# A nanobody against a helical surface of a DUF86 protein

The chosen site on this bacterial DUF86 domain-containing protein mixes nonpolar helical side chains with acidic and basic ones. A binder has to cover the greasy surface while giving any charge it shields from water a polar partner. All structures and binding effects described here are calculated, and only experiment could confirm them.

Target sequence: MKSNKTYLQHILEMISRIESATSGGKDAFVGSALHQDAVLRNLHTMTETTQRLSADFKKSNPEIEWATLAAFRNVLVHDYLGIDIEVVWAVVTKDIPDFKGKISKILSDLA

Starting nanobody (VHH): DVQLVESGGGLVQPGGSLRLSCAASESISVKSAMAWYRQGPGEQRELVAVILILGGKQYADSVKGRFTISRDNAKNMVYLLMSNLRPEDTAVYYCNRRNKNPWGQGTQVTVSS

Co-folded model of the target and the binder:
Amino acid sequence: MKSNKTYLQHILEMISRIESATSGGKDAFVGSALHQDAVLRNLHTMTETTQRLSADFKKSNPEIEWATLAAFRNVLVHDYLGIDIEVVWAVVTKDIPDFKGKISKILSDLA
Amino acid sequence: DVQLVESGGGLVQPGGSLRLSCAASESISVKSAMAWYRQGPGEQRELVAVILILGGKQYADSVKGRFTISRDNAKNMVYLLMSNLRPEDTAVYYCNRRNKNPWGQGTQVTVSS
């Protein structure tokens, strides 16, 4: 059974892949189905990985909206082809930096 | 089109608290960042607080530590809890999907002794 620390490390790795796939800016992202698919896959896996974190861990870290991450994972699974690419871009450029900071802080405190 | 209706404004003394509500006509969960703006007399509308699509929160420097944005996705509600209110917080407050038409009527907050 993997630890919460291991899952947090995996979340940061998936974020790194998202950052790489979007490093060319918005116009490049919107014009590249390959980068869009890479981002969507990593967002799906990232949000799924948050569901494997223990209940006690999530209760101790209420600054993260765990239920919203689960809801977003469901959109990625059930509405993949219908997802608005502008929503994806907003998540990547606004939500992901905020989330990365929180995960990094938590990991640093565990070390 | 999503309809947004603001409520909960009123007259309050300095140092007081109010909770503003924003009712959305349909689900905004994981589809849109939501924000509170305010517009004082003769001023331009200014951003006050944002709740991001995945739940991160951001605030204008002038309200940081005094205001809290939150939401209830099951009820399609966004809230602004305002504490330690000051006369300069007097304004019409609007919720919006990050500066997108249409805008609601807003709710008036007046901080006066």
């Amino acid at each position: 059974m993997k630890s919460n620390k291991t899952y947090l490390q995996h979340i940061l790795e998936m974020i790194s892949r998202i950052e790489s796939a979007t490093s060319g800016g918005k116009d490049a992202f919107v014009g590249s189905a390959l980068h869009q698919d890479a981002v969507l896959r990593n967002l799906h896996t990232m949000t799924e990985t948050t569901q494997r974190l223990s209940a006690d861990f999530k209760k101790s870290n209420p600054e993260i909206e765990w239920a919203t991450l689960a809801a977003f994972r469901n959109v990625l699974v059930h509405d993949y082809l219908g997802i608005d690419i502008e929503v994806v871009w907003a998540v990547v450029t606004k939500d992901i930096p905020d989330f990365k900071g929180k995960i990094s802080k938590i990991l640093s405190d565990l070390a | 089109d999503v309809q947004l209706v603001e409520s909960g404004g009123g007259l309050v003394q300095p140092g007081g608290s109010l909770r503003l509500s924003c009712a959305a006509s349909e689900s905004i969960s994981v589809k849109s960042a939501m924000a509170w703006y305010r517009q004082g007399p003769g001023e331009q509308r200014e951003l006050v607080a944002v709740i991001l699509i995945l739940g991160g929160k951001q605030y204008a420097d002038s309200v940081k530590g005094r205001f809290t944005i939150s939401r209830d996705n099951a009820k399609n509600m966004v809230y602004l809890l305002m504490s330690n209110l000051r006369p300069e917080d007097t304004a019409v407050y609007y919720c919006n999907r990050r500066n997108k038409n249409p805008w609601g009527q807003g709710t008036q907050v007046t901080v006066s002794s």

Numbering is sequential along each chain and follows no antibody scheme. At the start, binder residues Ile53 and Leu54 in CDR2 cover a patch formed by the target's Leu69, Phe72 and Val91, and both hydrogen-bond through their backbone to target Asp95. The binder's Leu52 lies against target Lys94 and Asp95, its Val30 meets target Ala71 and Phe72, and its framework Arg71 forms a salt bridge with target Glu65.

Each round makes one or more swaps in the parent, the best design so far, and is compared with it.

## CDR2 and the charged edge of the site

Round 1 combines Lys31Gln, Leu52Ile and Leu54Ile, and predicted affinity is far lower. The variant cannot be placed reliably on the target, so its contacts are unknown. Isoleucine branches closer to the backbone than leucine and may fit the nonpolar patch poorly at binder position 54, but the three swaps cannot be separated.

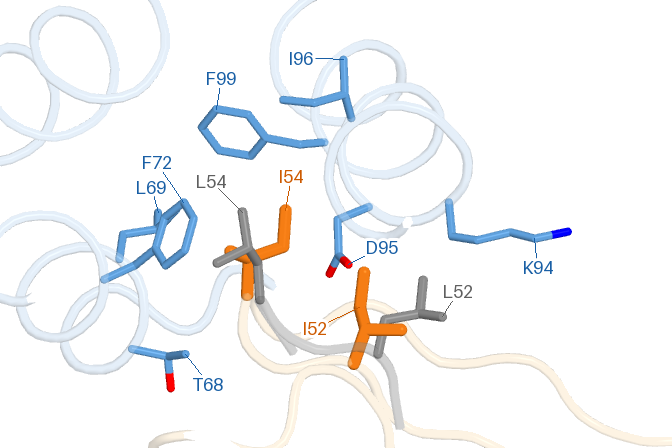
Leu52Ile and Leu54Ile overlaid on the parent's pose near target Leu69, Phe72, Lys94 and Asp95, with old side chains gray, new ones orange and target residues blue. Here and below, any dashes link polar atoms that lie close in one sampled model; some don't hold up in repeat predictions, and the text doesn't count them.

In round 2, Leu52Tyr alone gives a predicted loss. The tyrosine keeps leucine's contact with target Lys94 but gives up the one with Asp95. Binder Ile53 takes over target Phe72 from Val30, and binder Gly55 gains a backbone hydrogen bond to Asp95. The ring seems to shift the loop without a net benefit in this setting.

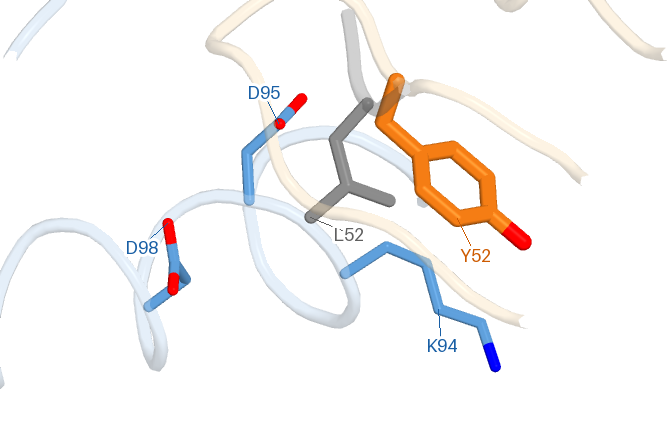
Leu52Tyr beside target Lys94, Asp95 and Asp98.

Round 3 tests Gly56Ser, which is predicted to destabilize the complex severely. Where glycine only grazes the target, serine hydrogen-bonds to its Asp95 and Asp98. These contacts look favorable and do not explain the result, although drawing carboxylates away from water can cost more than new hydrogen bonds return.

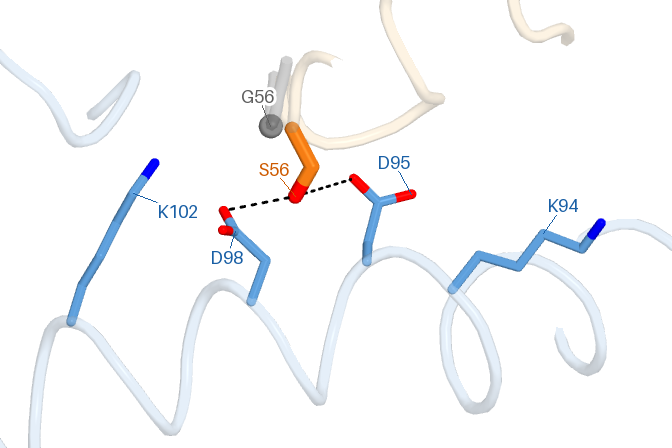
Gly56Ser with target Lys94, Asp95, Asp98 and Lys102.

Round 4 brings Leu52Tyr and Gly56Ser together with Asn99Lys, and predicted affinity is higher. Tyr52 now spans target Ala90 and Lys94. Ser56 hydrogen-bonds to Asp95 and the backbone of Lys94, rather than to Asp98, and the Gly55 backbone also engages Asp95. Binder position 99 has no lasting target contact before or after. Two swaps that are unfavorable singly may therefore complement each other, though a contribution from Lys99 cannot be excluded. All three are carried forward.

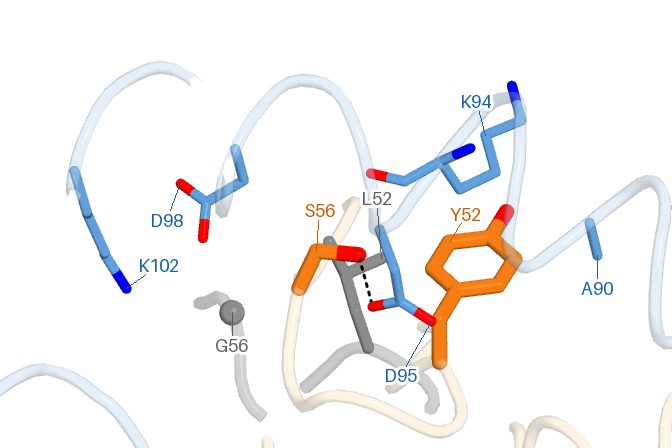
Gly56Ser and Leu52Tyr with target Ala90, Lys94, Asp95 and Asp98.

With the reversion Tyr52Leu in round 5, predicted affinity decreases sharply. Leucine touches target Lys94 but not Ala90. Binder Ser56 loses its bond to the Lys94 backbone and part of its bonding to Asp95, turning to target Asp98 as in round 3. This single swap shows that Tyr52 matters in the new parent, plausibly by setting the position of the serine.

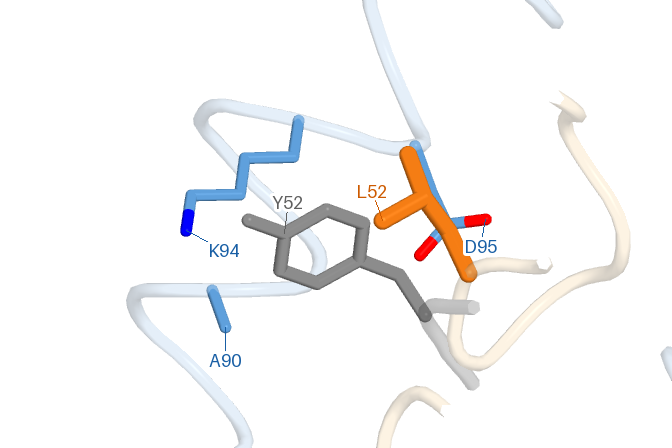
Tyr52Leu next to target Ala90, Lys94 and Asp95.

Round 6, with Tyr52Leu, Ser56His and Gln58Arg, is far inferior by the score. No dependable binding mode emerges. The reversion is already costly alone. In addition, histidine may be too large for serine's place beside target Asp95, and arginine brings positive charge near target Lys94.

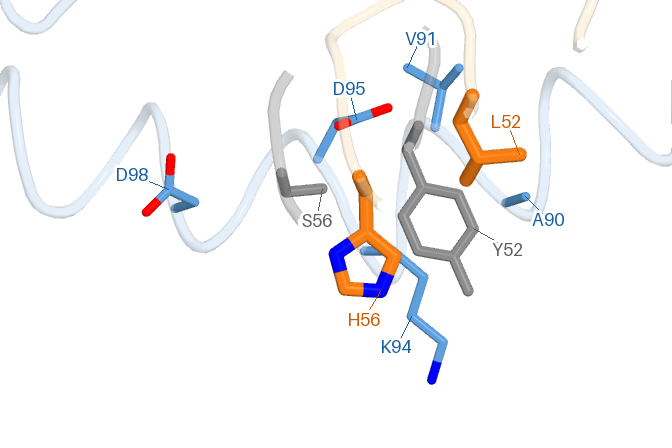
Ser56His and Tyr52Leu among target Ala90, Val91, Lys94, Asp95 and Asp98.

Round 7 introduces Val30Pro, Ser56Thr and Gln58Glu, leaving predicted affinity essentially unchanged. Pro30 keeps target Ala71 and adds Val75. Glu58 forms a salt bridge with target Lys94, and binder Lys31 forms one with target Asp79. Thr56 retains the hydrogen bonds to Asp95 but not that to the Lys94 backbone. Gains and losses may cancel, and the parent is kept.

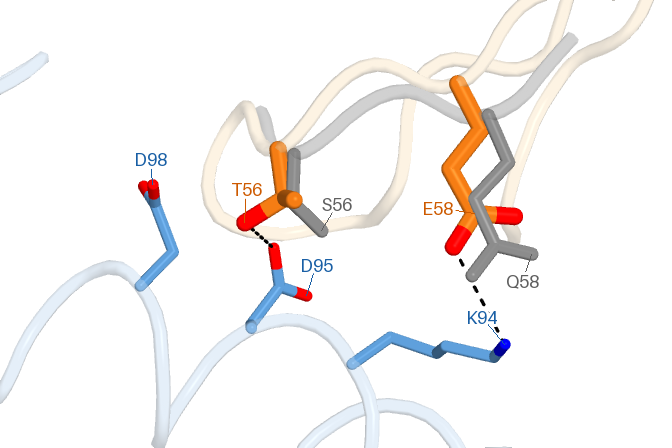
Ser56Thr and Gln58Glu facing target Lys94, Asp95 and Asp98.

## The nonpolar patch and the loops around it

The Ile53Val swap of round 8 is predicted to stabilize the complex. Valine keeps isoleucine's contacts with target Phe72 and Val91, along with the backbone hydrogen bond to Asp95. The unchanged contacts leave the gain unexplained, although a side chain one carbon smaller might sit here with less strain. Val53 becomes part of the parent.

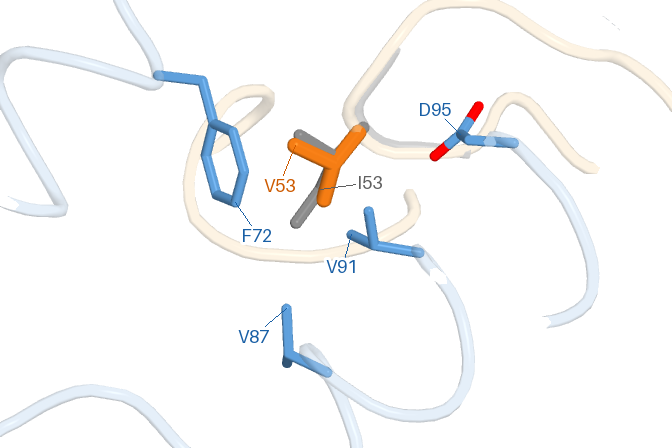
Ile53Val against target Phe72, Val87, Val91 and Asp95.

Round 9 applies Val30Trp, Leu54Tyr and Ser56Gly, for a large predicted loss. The model finds no convincing placement for this variant. Glycine removes the hydroxyl that bonds to target Asp95, tyrosine brings a polar tip to the patch at Leu69 and Phe72, and tryptophan adds bulk where valine only skims the target. Any of these could contribute.

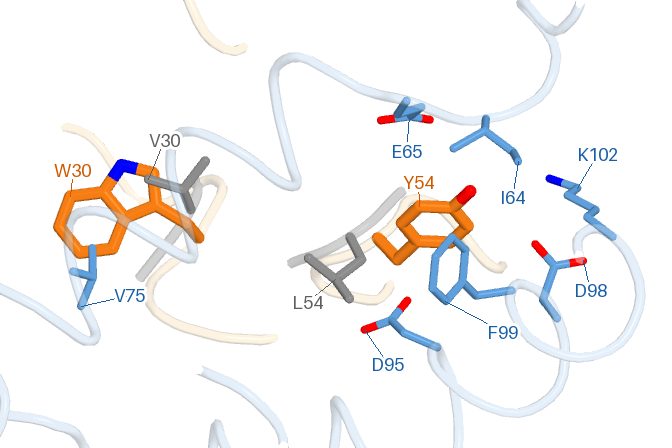
Leu54Tyr and Val30Trp with target Glu65, Val75, Asp95 and Phe99.

Predicted affinity is much lower in round 10, which combines Val53Leu, Leu54Ala and Ser56Asp. The binding geometry is uncertain, so explanations rest on the parent. There, alanine would leave much of the nonpolar patch uncovered, leucine would reshape the fit against target Val91, and aspartate would face the like charges of target Asp95 and Asp98.

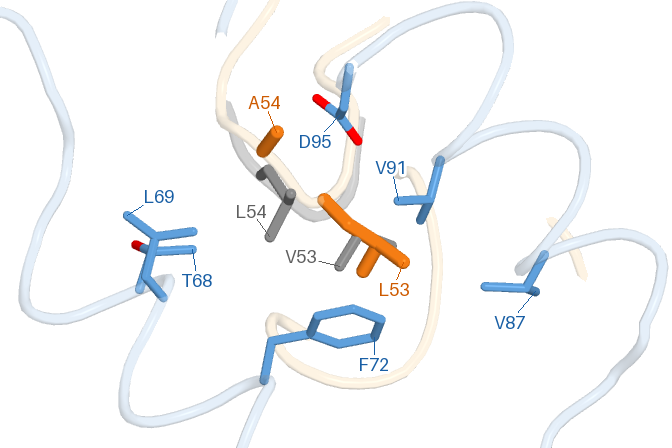
Val53Leu and Leu54Ala overlaid on the parent's pose near target Leu69, Phe72, Val91 and Asp95.

In round 11, Lys31Arg, Leu54Val and Gly55Leu are predicted to destabilize the complex strongly. No trustworthy arrangement of the two proteins results. Valine has less reach than leucine toward target Leu69 and Phe72. A side chain at binder position 55 might also disturb the backbone shape that lets glycine bond to target Asp95.

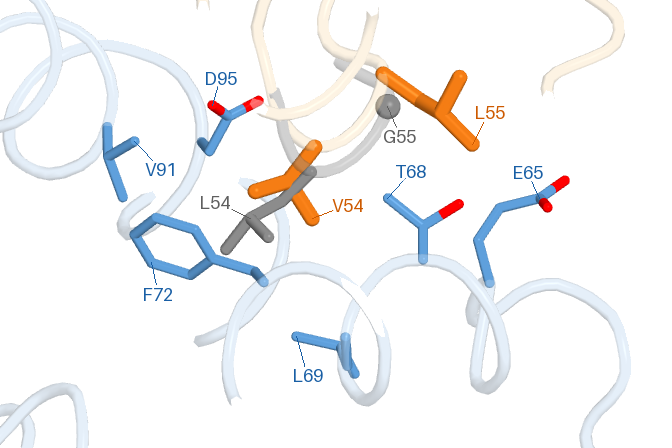
Leu54Val and Gly55Leu near target Glu65, Leu69, Phe72, Val91 and Asp95.

Round 12 makes Ser32Asn, Leu54Ile and Gly55Tyr, and predicted affinity decreases steeply. Its contacts cannot be read with confidence. Binder Ser32 only brushes target Val87 in the parent, so the CDR2 swaps are likelier causes. They repeat the isoleucine of round 1 and again replace the glycine next to it with something bulky.

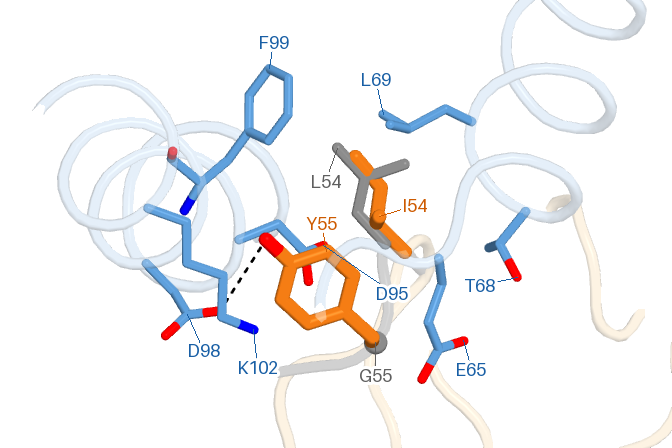
Leu54Ile and Gly55Tyr near target Glu65, Thr68, Leu69 and Asp95.

The variant of round 13 carries Lys31Val, Tyr52Phe and Leu54Phe and is greatly inferior by the score. Val31 still meets target Val75, and Phe52 still meets Lys94. Phe54 keeps all of leucine's partners and also reaches target Met46, while binder Ser56 loses its close packing with Asp95. The contacts explain little of so large a drop. The ring at position 54 may crowd the patch, but the loss of the tyrosine hydroxyl or the lysine charge could also matter.

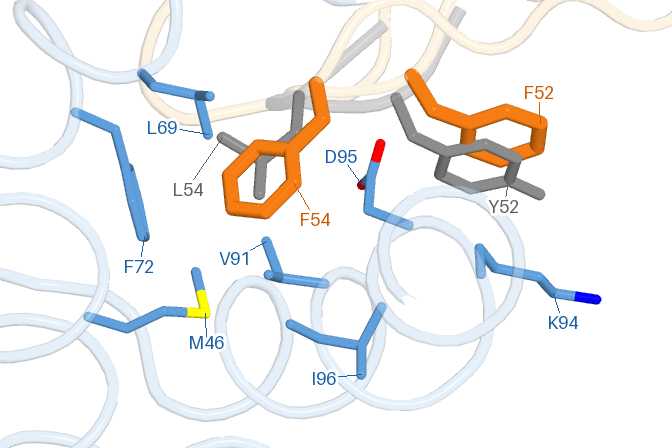
Leu54Phe and Tyr52Phe with target Met46, Leu69, Phe72, Val91 and Lys94.

Round 14 joins Ser32Leu, Val53Tyr and Ser56Arg, and the result is a heavy predicted loss. The complex is too poorly defined to assign contacts. Tyrosine is much larger than the valine favored against target Phe72 and Val91. Arginine could in principle pair with target Asp95 or Asp98, but it is unlikely to reproduce serine's short-range hydrogen bonds.

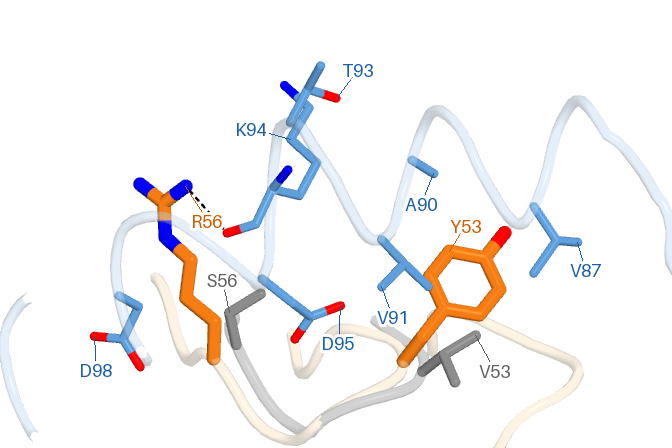
Val53Tyr and Ser56Arg beside target Val87, Val91, Lys94, Asp95 and Asp98.

With Lys31Arg, Ser32Asp and Leu54Tyr in round 15, predicted affinity falls far below the parent's. The orientation on the target is unresolved. Unlike round 9, this variant retains binder Ser56, which adds to the suspicion that tyrosine suits the nonpolar patch poorly. A new negative charge near target Val87 is another possible cause.

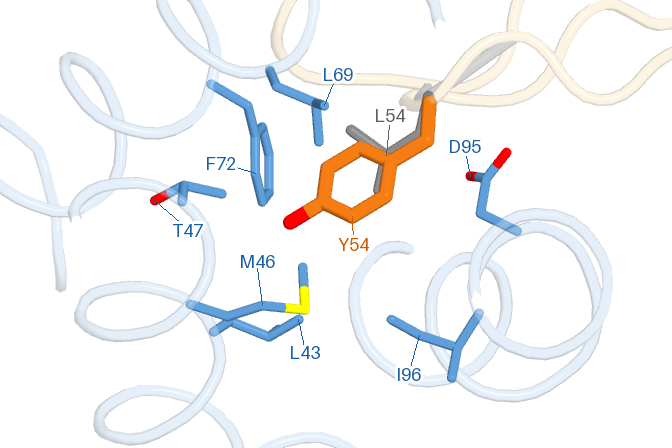
Leu54Tyr among target Leu43, Met46, Leu69, Phe72 and Asp95.

## CDR3, CDR1 and their links to the central contact

Round 16 swaps Asn101Ser in CDR3, and predicted affinity stays about level. Neither side chain makes a persistent target contact. The neighboring binder Lys100 gains a salt bridge to target Asp84, but such a pair at the rim, if exposed to water, may be worth little. The swap is not retained.

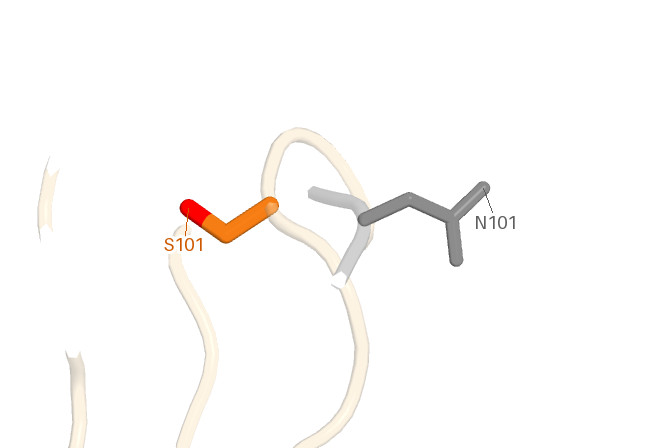
Asn101Ser, with no target residue near enough to be drawn.

Round 17 combines Ser29Ile, Ala33Thr and Arg98Tyr for a predicted gain. Binder positions 29 and 98 remain without steady target contacts, and Thr33 only skims target Val87 and Ala90. Elsewhere, binder Val30 settles against target Val75 and Lys100 pairs with Asp84, while the bridge from binder Arg71 to target Glu65 disappears. The Lys100 bridge brings no evident benefit in round 16, so the gain may instead reflect an indirect change in loop shape. No single swap can be credited, and all three pass into the parent.

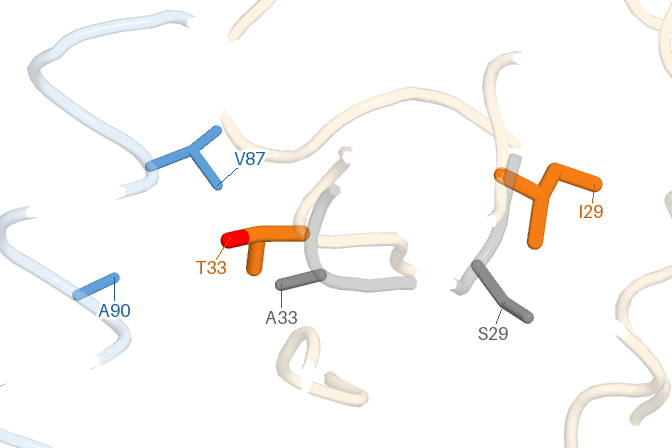
Ala33Thr and Ser29Ile, with target Val87 and Ala90.

In round 18, Val30Leu, Ser32Pro and Leu54Gln leave predicted affinity far lower. No credible bound structure is obtained. Glutamine would put a polar amide against target Leu69, Phe72 and Val91, while proline and the larger leucine could alter how CDR1 meets target Ala71 and Val75.

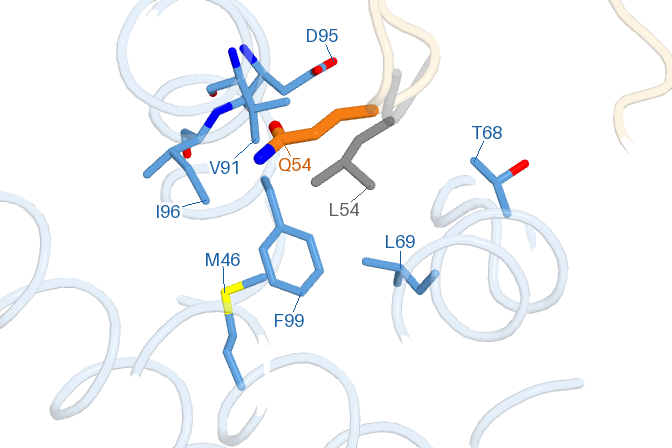
Leu54Gln overlaid on the parent's pose near target Met46, Leu69, Val91 and Asp95.

## The assembled interface

The best design is that of round 17, with a confidently modelled interface and far higher predicted affinity than the start. It carries Ser29Ile, Ala33Thr, Leu52Tyr, Ile53Val, Gly56Ser, Arg98Tyr and Asn99Lys.

Final nanobody: DVQLVESGGGLVQPGGSLRLSCAASESIIVKSTMAWYRQGPGEQRELVAVIYVLGSKQYADSVKGRFTISRDNAKNMVYLLMSNLRPEDTAVYYCNRYKKNPWGQGTQVTVSS

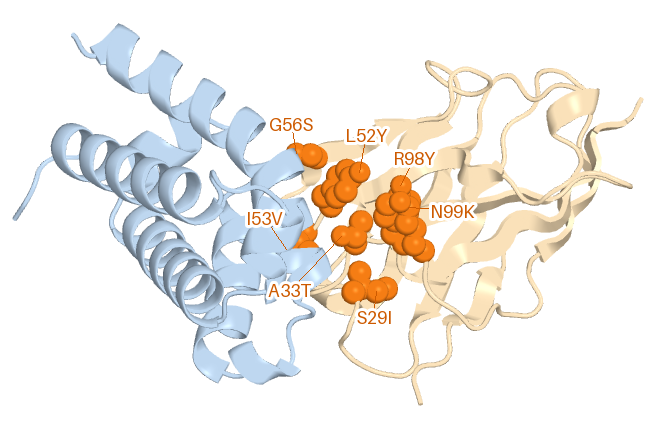
The whole final complex, with the target pale blue, the binder pale orange and side chains that differ from the start as orange spheres.

The predictions favor a binder whose CDR2 covers the target's nonpolar patch while its backbone, from position 53 to 56, hydrogen-bonds to target Asp95. At binder position 53, valine is preferred to isoleucine against target Phe72 and Val91. At position 54, leucine is the safest choice for target Leu69, Phe72 and Val91. Every variant replacing it fares far worse in the calculations, though each also carries other swaps. The same caveat applies to keeping Gly55.

Along the charged edge, the predictions favor binder Tyr52 over target Ala90 and Lys94, together with a small hydroxyl side chain at position 56. Serine serves there and threonine appears tolerable, but neither Tyr52 nor Ser56 helps when introduced alone. At the rim, binder Val30 and Lys31 cover target Ala71 and Val75, and binder Lys31 and Lys100 pair with target Asp79 and Asp84.

The modelled results argue against added bulk at binder positions 53 to 55, a shorter, beta-branched or polar residue at 54, and a large or charged one at 56. They also caution against trusting an extra hydrogen bond or salt bridge by itself, since the fit of the whole loop appears to matter more.